User: The target is a PAS fold-3 domain-containing protein from Hyphomicrobiales incertae sedis.

Target sequence: MLKDRTSLAIMPMPLPTPAIGTWECELPFEHLTWSDEVYDLFELPRGMRITRSEALGFYTDESRAALETIRAGAIEKQESFTLDLEIHTALGKTRWVRITANIEYRDGVPHRLYGTKQDITAEKTEA

Starting nanobody, numbered sequentially: QVQLVESGGGLVQVGGSLRLSCVVSGSISLLIRMGWYRQAPGKRREMVADITLLGVPNYAGSVKGRFTISRDNAKKTSYLQMNNVKPEDTGVYYCRLRSVLNYWGQGTQVTVSS

Predicted starting complex, target first:
Amino acid sequence: MLKDRTSLAIMPMPLPTPAIGTWECELPFEHLTWSDEVYDLFELPRGMRITRSEALGFYTDESRAALETIRAGAIEKQESFTLDLEIHTALGKTRWVRITANIEYRDGVPHRLYGTKQDITAEKTEA
Amino acid sequence: QVQLVESGGGLVQVGGSLRLSCVVSGSISLLIRMGWYRQAPGKRREMVADITLLGVPNYAGSVKGRFTISRDNAKKTSYLQMNNVKPEDTGVYYCRLRSVLNYWGQGTQVTVSS
Repeated sequence: MLKDRTSLAIMPMPLPTPAIGTWECELPFEHLTWSDEVYDLFELPRGMRITRSEALGFYTDESRAALETIRAGAIEKQESFTLDLEIHTALGKTRWVRITANIEYRDGVPHRLYGTKQDITAEKTEA
Repeated sequence: QVQLVESGGGLVQVGGSLRLSCVVSGSISLLIRMGWYRQAPGKRREMVADITLLGVPNYAGSVKGRFTISRDNAKKTSYLQMNNVKPEDTGVYYCRLRSVLNYWGQGTQVTVSS
């Protein structure tokens, strides 16, 4: 039962791990809660009140459309999802965000979405 | 219902100044980006300036140093200060608002005369 310590040996120079933010969205009224890291990702003041509708405005039109399509399909099919999406921050900087989402149901009705948001801009610029 | 109303357009002599205003009304609480575009006859609408939520401006090269964009979030208003105007600045100036969607005003005419 030795722990597989080879993960460090396999990666002799570990890549920096970008900060990972957490989020949740309570349904049906879409009450949004963000960790500090998500505010930092969007370059918004931490704790600023923001609705989901307002937050969608930071995504490019293409990314917002993709997010809404995949989210709706995932809710219907009761599936989690992961998407790489482009935003323009509150200071106008272009960033790529990997979003993960899980969906909680109560009696077949979607009740809450939750997941992570991570800056992956470095991955997109190195390709 | 969201409306953008431009004002301040008109005639201005070459080298003169003009200030455009755009007031946003309706059920919008977050004004992500506000900006100004212009269209001369026979040309495509082009960006002139915009300003982000936290006040970072961006300008077309043809207007840098002559035009200044600003915003007043409490009044839901953006301003375009046009200094040292040139004949090529003539056109219809449109206010743009980025929120979840993009919204446009109906435009205000600016005519630069010699």

Model: Every structure and binding outcome here is predicted rather than measured.

User: The binder's Ile32, in CDR1, rests against the target's helical Gly57 and Phe58. Any binding benefit from I32Y?

Model: None, it is a large predicted liability. No reliable pose emerges, perhaps because tyrosine is too bulky to fit against the helix.

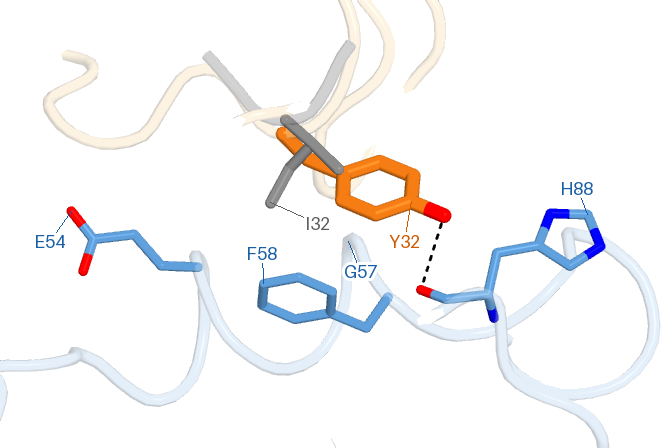
I32Y near target Gly57 and Phe58, with the old side chain gray, the new one orange and target residues blue. Only one of the repeated predictions is pictured each time, with dashes for its possible hydrogen bonds; a bond that most other predictions lack is treated as absent in the text.

User: In the binder, Ser29 hydrogen-bonds to target Glu54. CDR3's Arg98 bonds to the target's Gly57 and Tyr59 backbones and salt-bridges Asp61, near the like-charged Arg64. A colleague asks how S29G+R98N compares with the parent. Your opinion?

Model: It is predicted to bind more poorly. Gly29 only grazes Glu54, Asn98 finds no lasting partner, and binder Leu53 leaves target Ala90. Losing polar bonds without replacement probably hurts, though either substitution could be responsible.

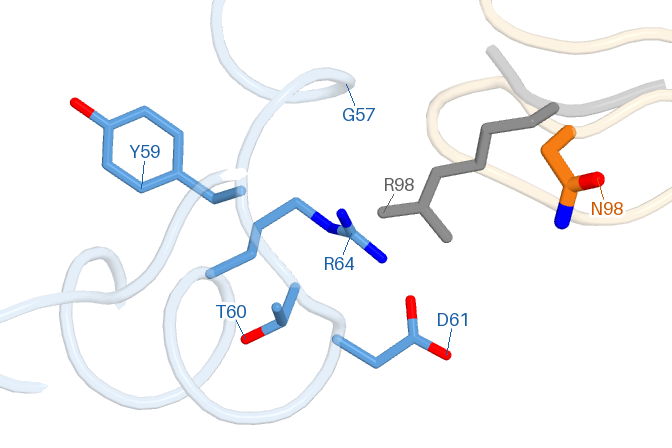
R98N beside target Gly57, Tyr59, Asp61 and Arg64.

User: Binder Ile32 meets target Gly57 and Phe58, while CDR3's Leu101 skims target Arg64. Would I32T+L101K be a gain or a loss?

Model: A large predicted loss, with no convincing pose. Small, polar threonine may cover Phe58 poorly, but its effect cannot be separated from the lysine's.

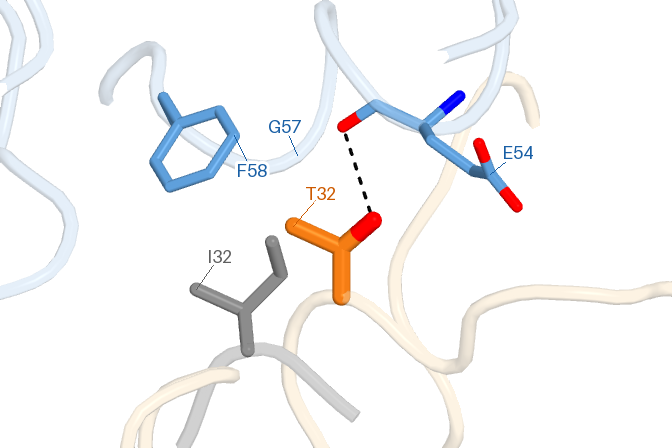
I32T beside target Glu54, Gly57 and Phe58.

User: Binder Arg98 pairs with target Asp61, and the neighboring Val100 bonds through its backbone to target Arg64. Is R98L+V100Q an improvement over the parent?

Model: Yes, a predicted improvement, and it becomes the parent. Leu98 makes only glancing contacts, but Gln100 lies against target Ser53 and Leu56, bonds backbone to backbone with Ser53, and hydrogen-bonds to Glu68. CDR1 gains contacts with target Glu54 and Ile50, while some packing on target Phe58, Ala90 and Leu91 goes. Glutamine's bonds and relief of the repulsion from Arg64 may both help.

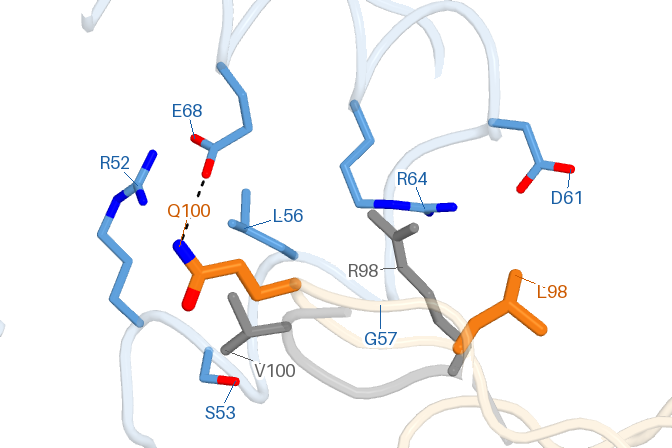
R98L+V100Q among target Ser53, Leu56, Asp61, Arg64 and Glu68.

User: The backbone of CDR3's Ser99 now bonds to target Arg64. Briefly: S99L and binding?

Model: It impairs predicted binding severely, leaving no dependable pose. Although the bond uses the backbone, holding the loop there may require a small side chain.

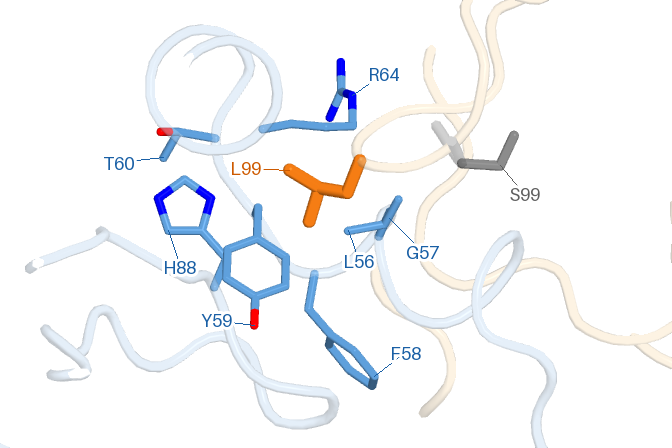
S99L near target Leu56, Gly57 and Arg64.

User: CDR1's Leu30 touches target Met48, Ile50 and Glu54, with a backbone hydrogen bond to the last. Tighter or looser after L30V?

Model: Tighter, as modelled, so this step carries forward. Val30 gives up Ile50 and keeps the rest. The contacts do not explain the gain, though a shorter side chain may seat the loop more comfortably.

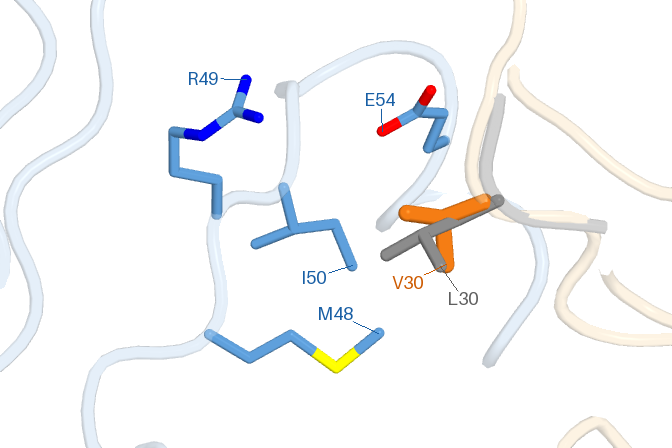
L30V beside target Met48, Ile50 and Glu54.

User: CDR2's Leu53 brushes the target's loop residues Leu44, Met48 and Ala90. Any benefit from L53Y?

Model: None, it is a major computed liability. The pose becomes uncertain, suggesting that light contact does not mean room for an aromatic ring.

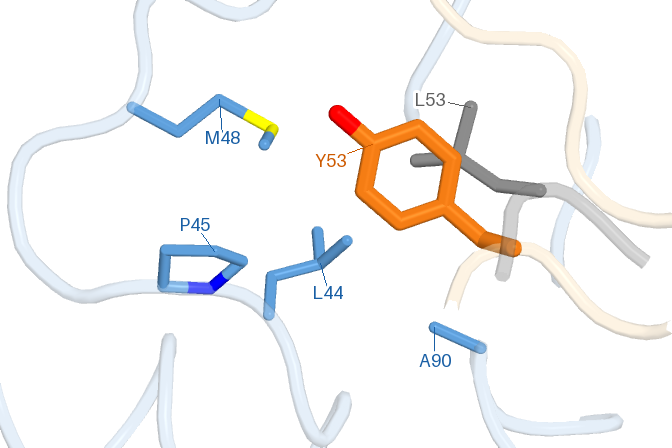
L53Y among target Leu44, Met48 and Ala90.

User: My colleague wonders whether S99Y, where the binder's backbone meets target Arg64, strengthens or weakens binding. Your view?

Model: It is expected to weaken binding greatly. No credible pose forms, and tyrosine, like leucine, may crowd the loop.

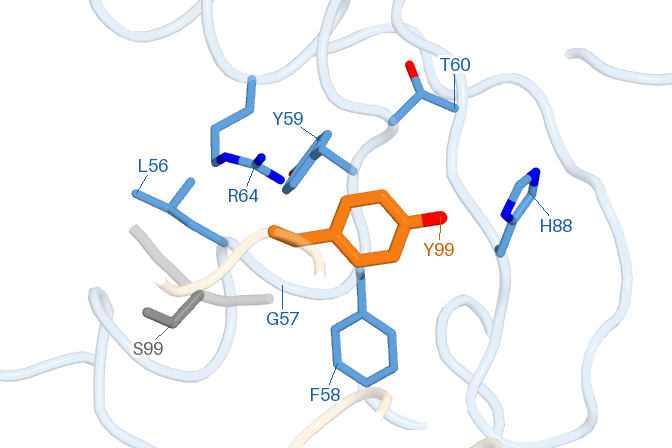
S99Y near target Gly57, Tyr59 and Arg64.

User: Binder Ile32 covers target Gly57 and Phe58, and binder Gln100 engages target Ser53, Leu56 and Glu68. Is I32P+Q100V a gain or a loss?

Model: A heavy predicted loss, without a trustworthy pose. Proline could distort CDR1, and valine's side chain cannot hydrogen-bond to Glu68. Either might be enough.

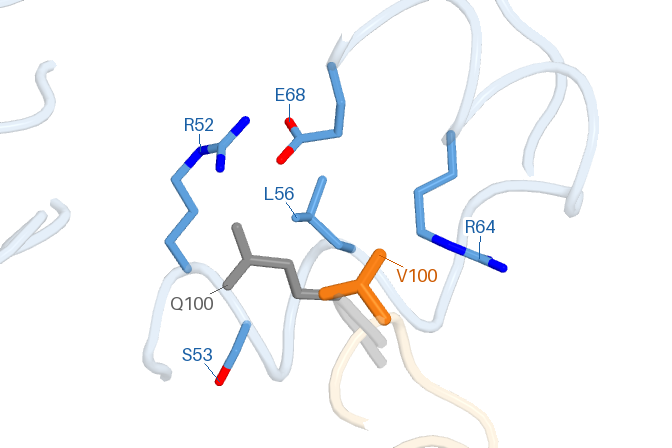
Q100V beside target Ser53, Leu56 and Glu68.

User: Back to binder Ser99 and its bond to target Arg64. Does S99I improve on the parent?

Model: No, the prediction is a long way backward, with no settled pose. Branched isoleucine probably also takes up too much room.

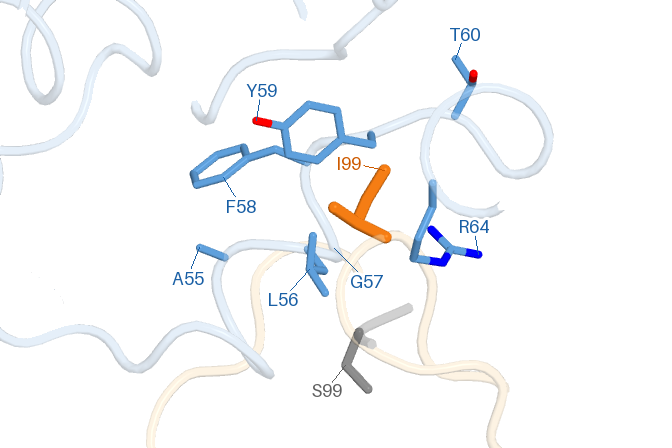
S99I near target Leu56, Gly57 and Arg64.

User: CDR1's Arg33 leans on and hydrogen-bonds to His88 in a target strand, while binder Gln100 holds target Ser53, Leu56 and Glu68. Briefly: R33N+Q100M and binding?

Model: It sharply impairs modelled binding, and the pose is unreliable. Asparagine may fall short of His88, and methionine lacks glutamine's hydrogen-bonding amide. This step cannot separate the two.

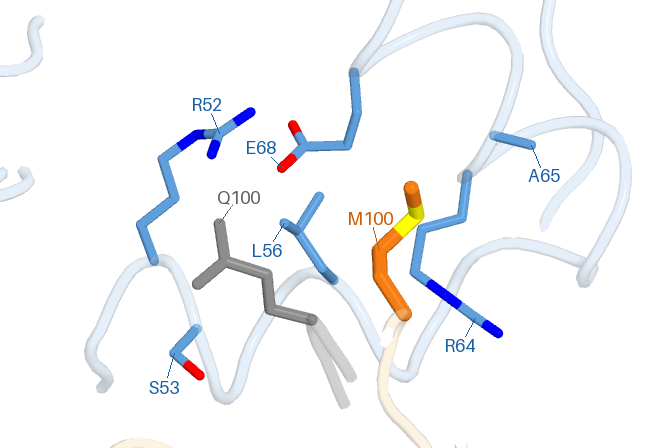
Q100M beside target Ser53, Leu56 and Glu68.

User: CDR2's Leu54 nestles against target Ala90 and Leu91, bonding backbone to backbone with Ala90. Tighter or looser after L54G?

Model: Looser, by prediction. Gly54 keeps the backbone bond but loses the packing, which suggests that leucine's hydrophobic cover of this target loop matters.

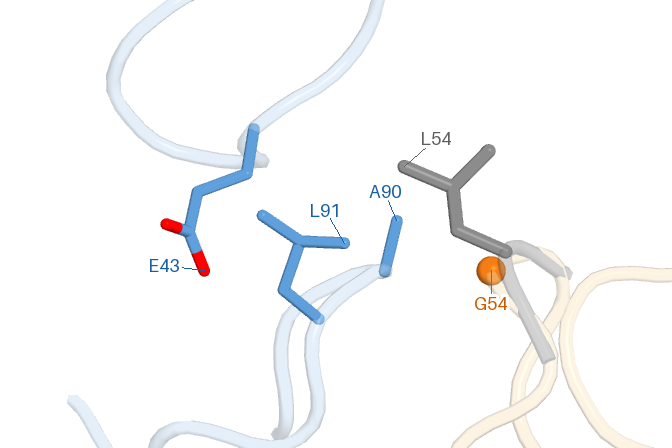
L54G beside target Ala90 and Leu91.

User: Binder Ser99 bonds to target Arg64, while binder Leu101 now has no consistent partner. Any benefit from S99L+L101D?

Model: None, it is a large predicted liability. Leu99 keeps the backbone bond and touches target Glu54, Asp101 finds no stable contact, and binder Leu54 loses its backbone bond to target Ala90. Accommodating leucine may shift the binder, consistent with S99L faring badly alone.

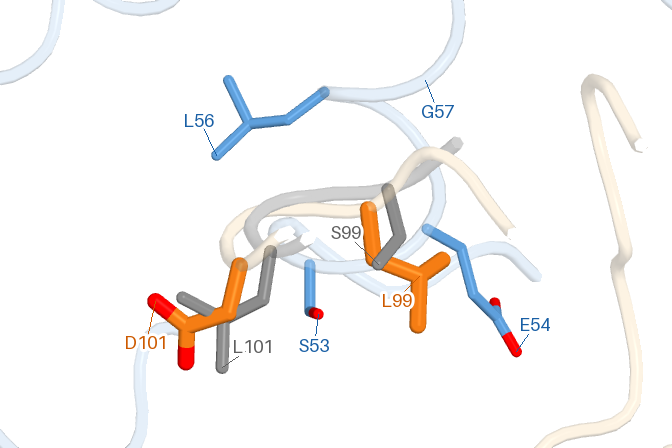
S99L+L101D with target Ser53, Glu54, Leu56 and Gly57.

User: I32Q+S99M replaces the binder's isoleucine on target Gly57 and Phe58 and its serine bonded to target Arg64. What should I tell my colleague about binding?

Model: That it is predicted to be far poorer, with no clear pose. A polar amide against Phe58, extra bulk at binder position 99, or both could be the cause.

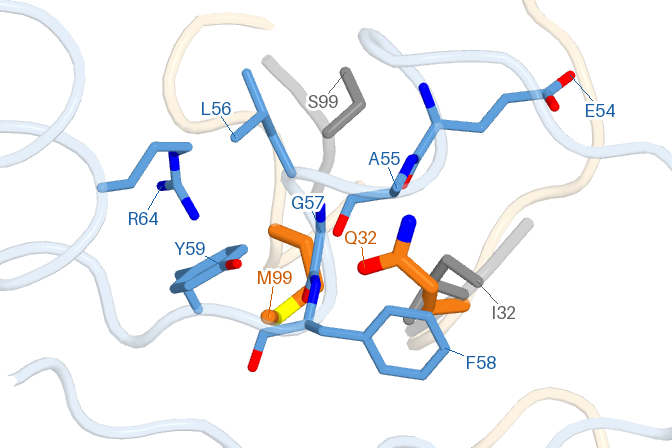
I32Q+S99M near target Gly57, Phe58 and Arg64.

User: CDR2's Thr52 sits against target Ala90 and hydrogen-bonds to its backbone. Would T52N be a gain or a loss?

Model: A large computed loss, leaving the pose unresolved. Asparagine can hydrogen-bond too, but probably cannot reproduce the placement of threonine's hydroxyl and methyl.

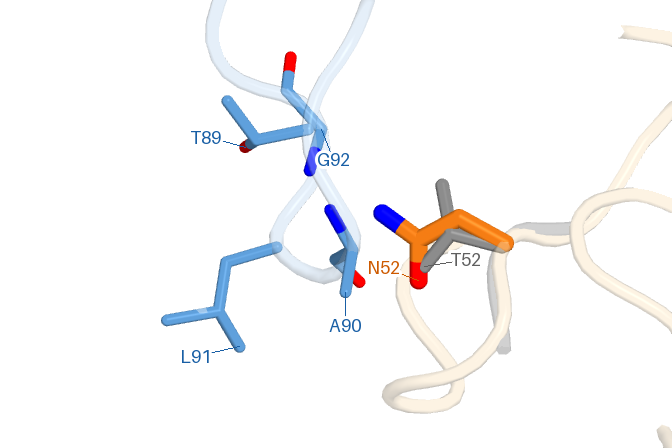
T52N beside target Thr89, Ala90 and Leu91.

User: CDR3's Leu98 only grazes target Gly57 and Asp61. Is L98W an improvement over the parent?

Model: Yes, a predicted improvement, and it is kept. Trp98 settles onto Gly57, although binder Arg33 loses its hydrogen bond to target His88. Glycine leaves the helix backbone exposed, which a broad, flat ring may cover better than leucine does.

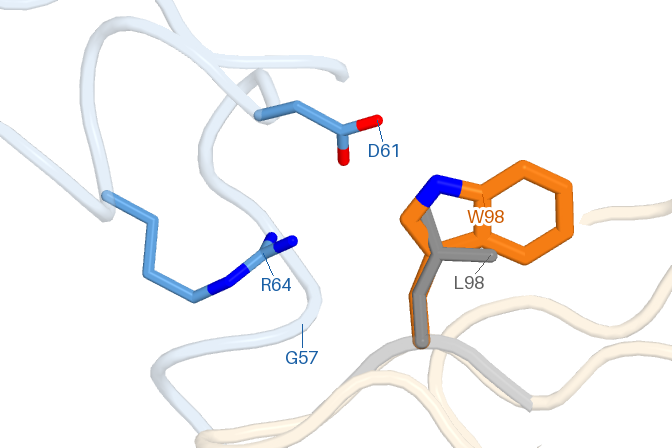
L98W beside target Gly57, Asp61 and Arg64.

User: Which design is best overall?

Model: The one carrying L30V+R98W+V100Q. It has a confidently modelled interface and is predicted to bind far better than the starting nanobody.

Final sequence: QVQLVESGGGLVQVGGSLRLSCVVSGSISVLIRMGWYRQAPGKRREMVADITLLGVPNYAGSVKGRFTISRDNAKKTSYLQMNNVKPEDTGVYYCRLWSQLNYWGQGTQVTVSS

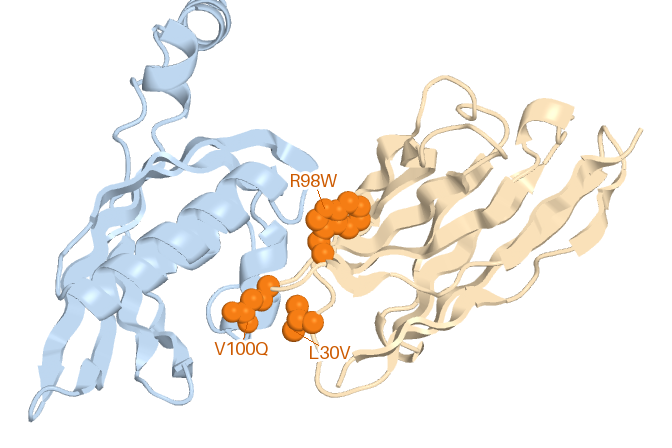
The whole final complex, with the target pale blue, the binder pale orange and side chains that differ from the start as orange spheres.

User: What does this target want from a binder?

Model: The predictions favor close nonpolar packing bordered by hydrogen bonds. In CDR1, that means compact Val30 against target Met48 and Glu54, and Ile32 on target Gly57 and Phe58. In CDR2, Thr52 and hydrophobic Leu54 grip the target's Ala90–Leu91 loop. In CDR3, they favor aromatic Trp98 over target Gly57, small Ser99 with its backbone bonded to target Arg64, and probably Gln100 reaching target Ser53 and Glu68, though that position never changes alone.

They disfavor bulky side chains at binder position 99, tyrosine at 32 or 53, asparagine at 52 and glycine at 54. Polar residues or proline at 32, and nonpolar replacements at 100, also look unfavorable, but that evidence comes only from paired substitutions.